# Substitutions in a minibinder against the BolA-like protein IbaG/YrbA

Target, the acid stress-induced BolA-like protein IbaG/YrbA of Pleionea mediterranea: MAPEEIKQILEQAFDGADVAADGDGSHFKVRLVSETFDGLRPVKKQQMVYQVLNDHIKSGAIHALSIETYTPQEWEKASKLQLG

Starting minibinder, 93 residues: GATAIEFTFPLPGGTARLAMIFEDGNLTVSLEFKQKLSRELLEDMARFVVEEADLDEARLPKVVRSKDSDPEMVREFERLLEKYARERRERAQ

Folding the sequences together gives this model.
Amino acid sequence: MAPEEIKQILEQAFDGADVAADGDGSHFKVRLVSETFDGLRPVKKQQMVYQVLNDHIKSGAIHALSIETYTPQEWEKASKLQLG
Amino acid sequence: GATAIEFTFPLPGGTARLAMIFEDGNLTVSLEFKQKLSRELLEDMARFVVEEADLDEARLPKVVRSKDSDPEMVREFERLLEKYARERRERAQ
């Protein structure tokens, strides 16, 4: 499974989200920034993403996955710290 | 094979991580955090793991922690896993 396929799946599920996906064919990292996460508790945001990808995880198409979720405000703060 | 899913939580005071590692029918849960985690977050994490891993209180996962993580909070997380796994099984009866 390619990172671009994961990105497209998440973009279809989260309208208007900023989706980044990267991977080496078996280990994938995804980051979602979405206004739909505003006001949600941290685990709920992660659960929403996990549930979209669940069938691909269960099928073995995804062996390893790291999920990051942010509201736009959270991402603005996080990206400034990374740029440092 | 193993299947590993990691959840990254950007929190005040630092990033926390929760991982579920499934290998040969066994689950290992890993927690990594440097700050105190709220009880609400621990409860949410435990409920999520119980539901998504379909846990039974008779076969609770091994829980591992990073060296920086407060072991008392990890023990509380373990107690929550057992509690919610038992409650889930009882509702299914």
């Amino acid at each position: 499974m390619a990172p671009e396929e994961i990105k497209q799946i998440l973009e279809q599920a989260f309208d208007g989200a900023d989706v980044a996906a990267d991977g080496d064919g078996s280990h994938f990292k995804v980051r979602l920034v979405s206004e739909t996460f505003d006001g949600l508790r941290p685990v709920k945001k992660q659960q929403m993403v996990y549930q979209v990808l669940n069938d691909h995880i269960k099928s073995g198409a995804i062996h390893a996955l790291s999920i990051e979720t942010y509201t736009p405000q959270e991402w603005e703060k996080a990206s400034k710290l990374q740029l440092g | 094979g193993a299947t590993a899913i990691e959840f990254t939580f950007p929190l005040p005071g630092g990033t926390a991580r929760l991982a579920m590692i499934f290998e040969d029918g066994n689950l290992t849960v890993s927690l990594e955090f440097k700050q105190k985690l709220s009880r609400e977050l621990l409860e949410d994490m435990a409920r999520f793991v119980v539901e998504e891993a379909d846990l039974d209180e008779a076969r609770l996962p091994k829980v591992v922690r990073s060296k920086d993580s407060d072991p008392e909070m990890v023990r509380e997380f373990e107690r929550l896993l057992e509690k919610y796994a038992r409650e889930r099984r009882e509702r299914a009866q």

The binder's first strand pairs with the target strand at L65 and I67 through backbone hydrogen bonds. Beside it, the binder's first helix faces the target's loop residue R41 and a helical surface formed by P42, V43, Q46, Q47 and Y50. Every structure and effect reported here is computed, not measured.

## The paired strand and the polar rim

In trial 1, with E6→K in the binder's first strand, predicted binding stays level. Lysine gives up glutamate's hydrogen bond to target S66 but still touches that residue, and the backbone pairing persists. The starting design remains the current lead.

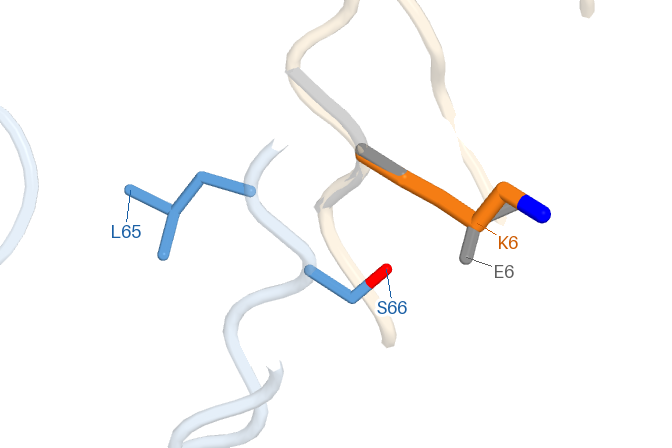
E6→K beside target L65 and S66, with the old side chain gray, the new one orange and target residues blue. Only one of the repeated predictions is pictured each time, with dashes for its possible hydrogen bonds; some don't hold up in repeat predictions, and the text doesn't count them.

The E40→K variant of trial 2 keeps its predicted affinity and is not adopted. This helix position loses its salt bridge to target R41 while staying in contact with it. Binder R47 also ceases to sit near that arginine, and relief of their repulsion may offset the loss.

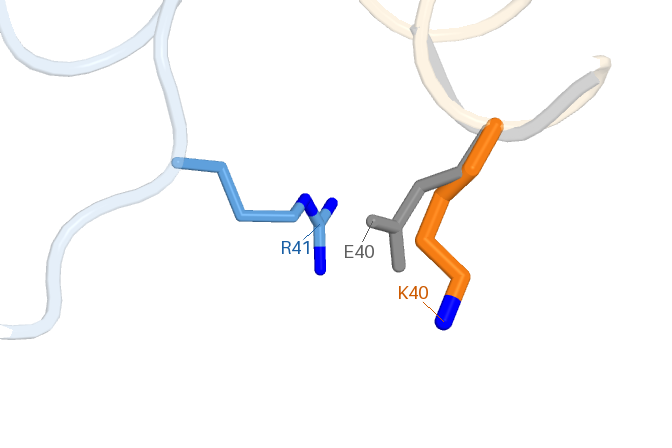
E40→K with target R41.

On the prediction for trial 3, E52→Y in the same helix would make binding weaker. Tyrosine lies against target Y50, as glutamate does, but binder M20 loses its contact with Y50. The bulky ring may disturb the neighbouring packing, and E52 is retained.

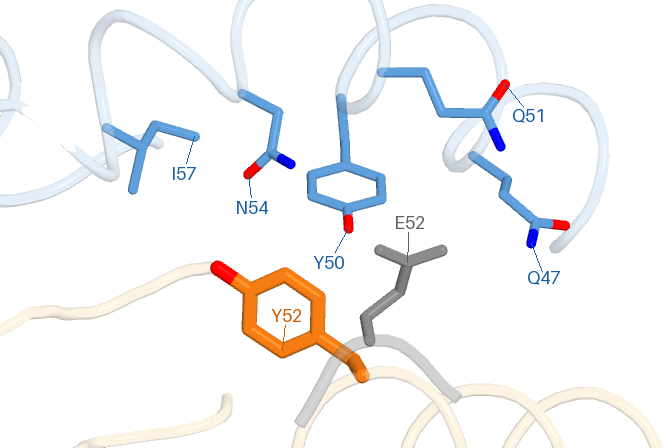
E52→Y among target Q47, Y50, Q51, N54 and I57.

Trial 4 introduces E6→M, and the modelled hold on the target is neither tighter nor looser. Methionine cannot keep the hydrogen bond to target S66, but the strand pairing survives and binder I5 gains contact with target L65. The current lead is unchanged.

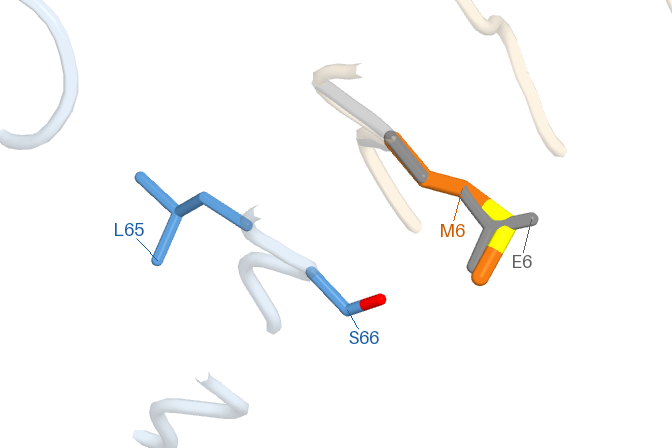
E6→M beside target L65 and S66.

## The helix facing the target

With L41→F in the binder's helix, predicted binding rises in trial 5. Leucine only grazes target P42 and V43, whereas phenylalanine rests against both, probably because its larger nonpolar surface spans the gap. Binder L11 also reaches P42, binder E52 gains a hydrogen bond to target Q47, and binder R47 no longer lies close to target R41. This variant becomes the current lead.

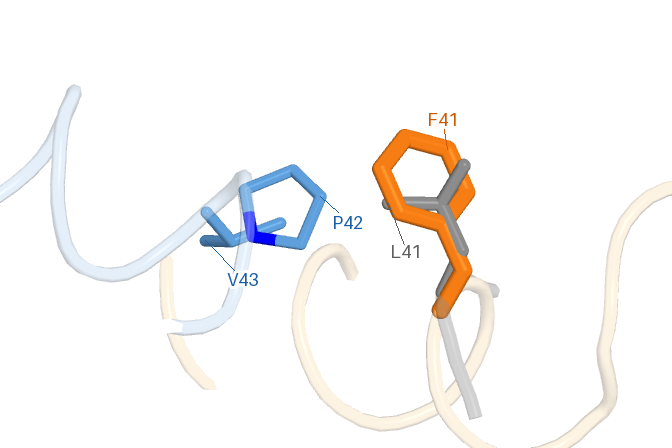
L41→F with target P42 and V43.

The D44→F variant of trial 6 loses a great deal of predicted affinity and is discarded. Aspartate, in the binder's helix, forms a salt bridge with target R41 and touches V43. Phenylalanine contacts both residues but cannot pair with the charge, which suggests that nonpolar contact is a poor replacement here.

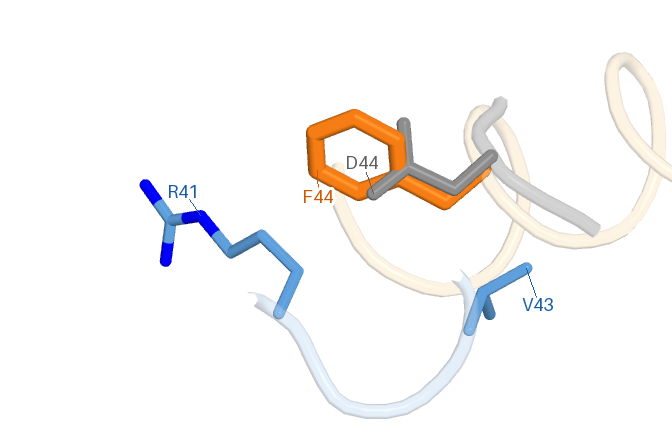
D44→F with target R41 and V43.

In trial 7, F41→A is predicted to make binding much weaker. Alanine makes no lasting contact with the target, leaving P42 and V43 without the ring that lies against them. A methyl group appears too short to reach this patch, and the current lead keeps F41.

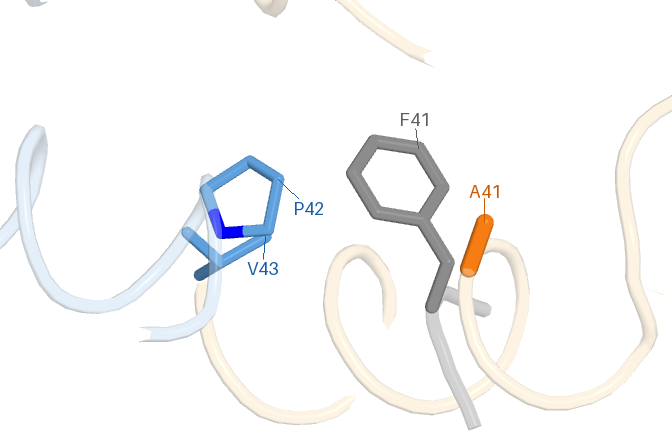
F41→A with target P42 and V43.

Trial 8 makes the substitution E52→Q, which leaves the computed hold about the same and is set aside. In the current lead, glutamate hydrogen-bonds to target Q47 and Q51 and lies against Y50. Glutamine keeps only the Y50 contact. Given the tyrosine result, size may matter more here than charge or hydrogen bonding.

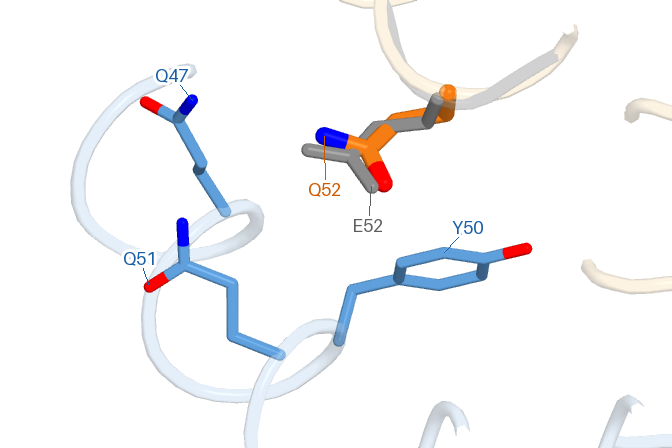
E52→Q beside target Q47, Y50 and Q51.

## Where strand and helix meet the target

With L11→R in the binder's first strand, expected binding holds level in trial 9. Leucine touches target P42, while arginine finds no stable partner on the target. That contact seems dispensable, perhaps because binder F9 and F41 also cover the proline. L11 stays.

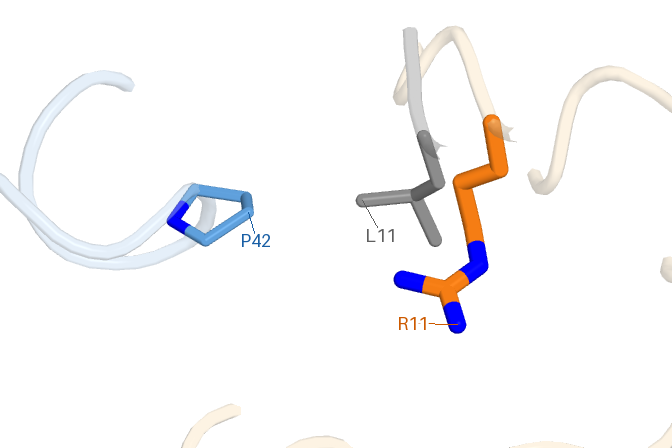
L11→R with target P42.

The T8→A variant of trial 10 retains its predicted affinity and is not carried forward. Shortening this strand residue removes its contact with target E68, but the hydrogen bonds to target Q46 and I67 remain. They use the binder's backbone and so do not require threonine.

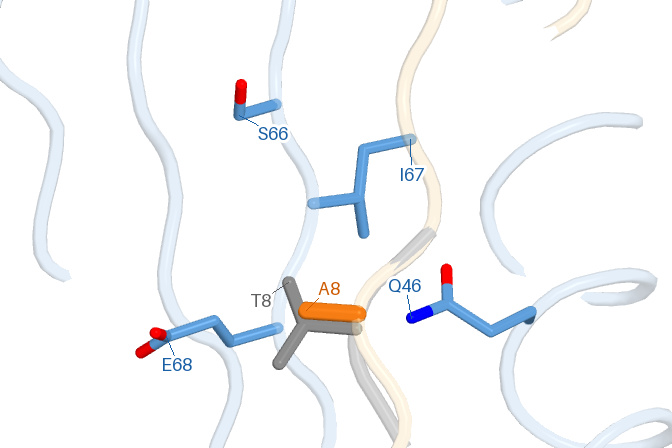
T8→A among target Q46, S66, I67 and E68.

On the prediction for trial 11, E40→D would make binding no different, so E40 is kept. The shorter acid still touches target R41 but forms no salt bridge. Lysine and aspartate both give up this bridge without evident cost, suggesting that it contributes less than the one from binder D44.

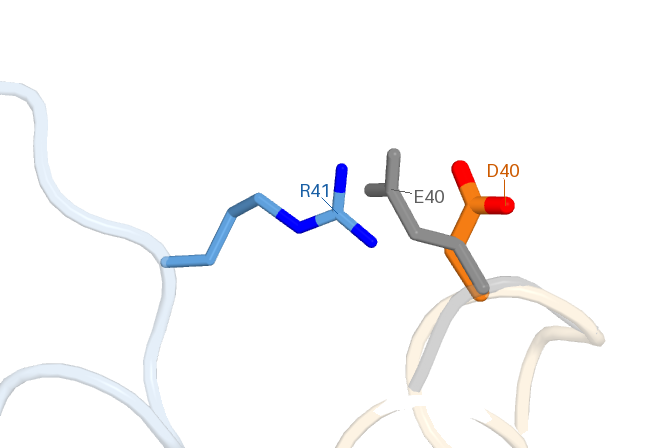
E40→D with target R41.

Trial 12 tests F41→Y, and the modelled hold becomes far looser. Tyrosine keeps the contact with target P42 but loses V43. Its only addition is a hydroxyl, which may be hard to fit or costly to bury against this nonpolar patch. The current lead retains phenylalanine.

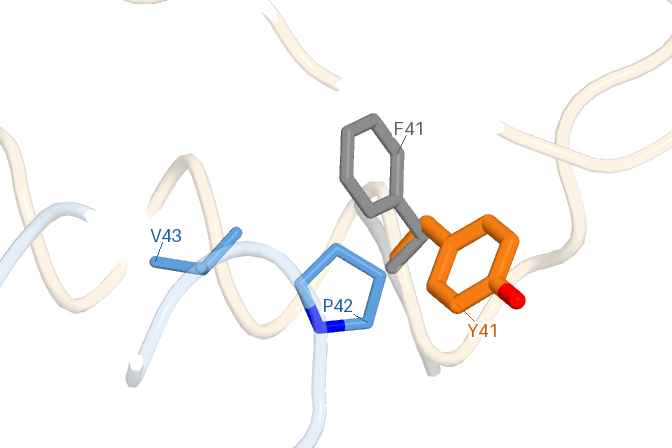
F41→Y with target P42 and V43.

## The binder's sheet

With T8→I in place, predicted binding rises in trial 13, and this variant, which also carries F41, becomes the current lead. The contacts do not explain the gain, since isoleucine keeps the same backbone bonds to target Q46 and I67 and the same contact with E68. Its branched side chain suits a strand, and it may offer more nonpolar surface to the aliphatic part of E68 than threonine or alanine can.

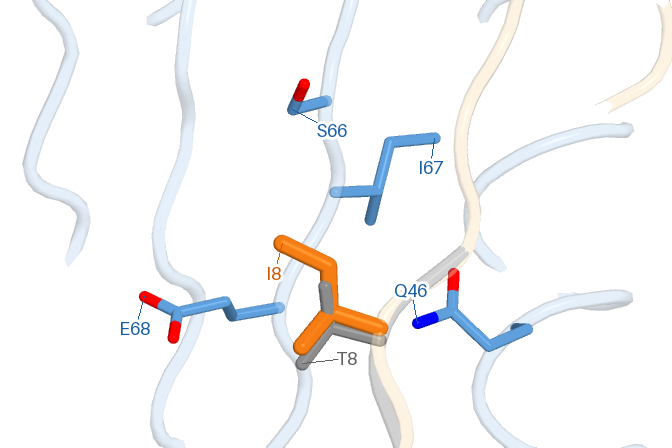
T8→I among target Q46, S66, I67 and E68.

The M20→F variant of trial 14 keeps its computed affinity and is not adopted. From the binder's second strand, either side chain reaches target Y50. Binder E52 gains a packing contact with target Q51, but neither this nor the added ring brings an evident benefit.

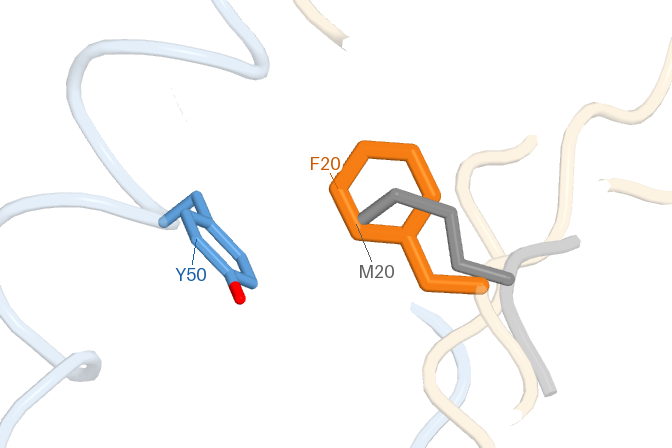
M20→F with target Y50.

In trial 15, A4→Y is predicted to leave binding essentially unchanged. This residue, early in the binder's first strand, bonds through its backbone to target H63 and L65. Tyrosine preserves the pairing and adds no side-chain contact, and A4 stays.

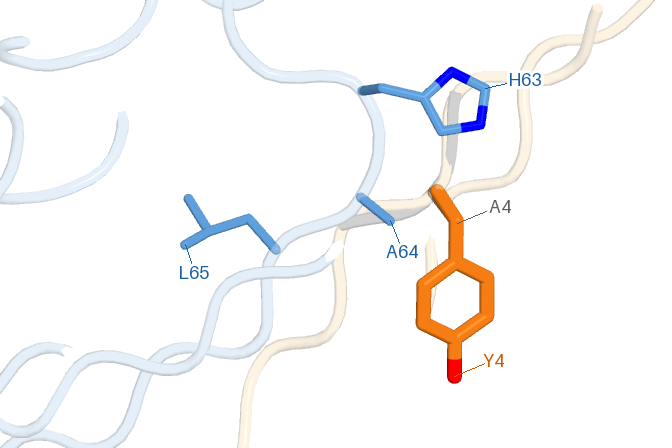
A4→Y beside target H63, A64 and L65.

Trial 16 introduces A4→F, with a modelled hold that is neither tighter nor looser. Phenylalanine keeps the backbone bonds and also reaches target H27 and A64. The extra contact does not displace the current lead, suggesting that this position acts mainly through its backbone.

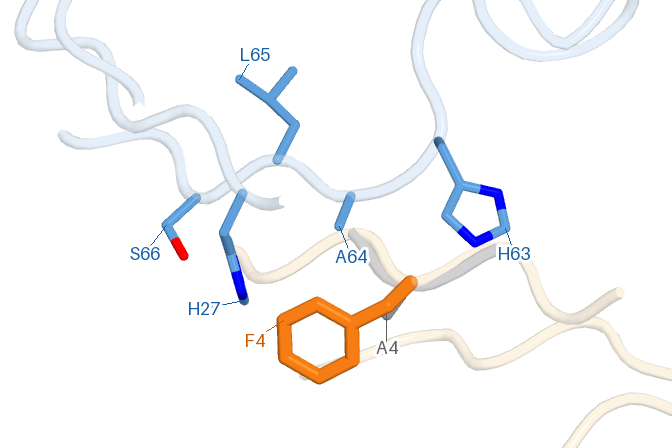
A4→F among target H27, H63, A64, L65 and S66.

With E6→T in place, predicted binding stays level in trial 17, and E6 is retained. Like lysine and methionine, threonine loses the hydrogen bond to target S66 while still touching it and preserving the pairing with L65 and I67. That side-chain bond appears to be optional.

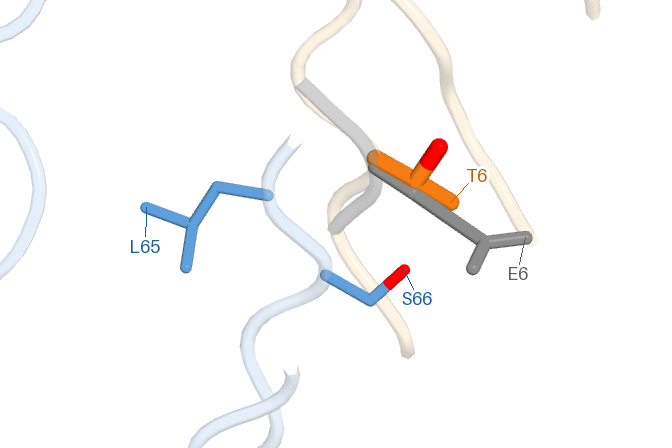
E6→T beside target L65 and S66.

## The interface as a whole

The best design carries L41→F and T8→I. It is predicted to bind better than the starting design, and its interface is modelled with confidence.

Final minibinder: GATAIEFIFPLPGGTARLAMIFEDGNLTVSLEFKQKLSREFLEDMARFVVEEADLDEARLPKVVRSKDSDPEMVREFERLLEKYARERRERAQ

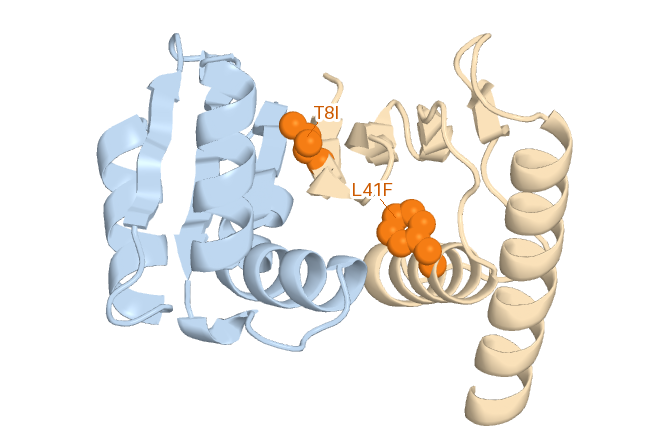
The final complex, with the target pale blue, the binder pale orange and side chains that differ from the start as orange spheres.

The predictions favor a binder strand that pairs with target H63, L65 and I67 through the backbone at positions 4, 6 and 8. Binder positions 4 and 6 tolerate varied side chains, while isoleucine is the best residue tried at position 8. Binder I5, F7, F9 and F48 cover the target's helical face, including P42, V43, Q46, Y50 and I57, although their individual contributions are untested.

In the binder's helix, the predictions favor phenylalanine at position 41, a large and wholly nonpolar side chain that rests against target V43 in the final model. They also favor aspartate at position 44, paired with target R41, and a polar residue of moderate size, glutamate or glutamine, at position 52. Binder positions 11, 20 and 40 accept the alternatives tried. The substitutions to avoid, on these predictions, are alanine or tyrosine at binder position 41, phenylalanine in place of the acid at 44, and tyrosine at 52.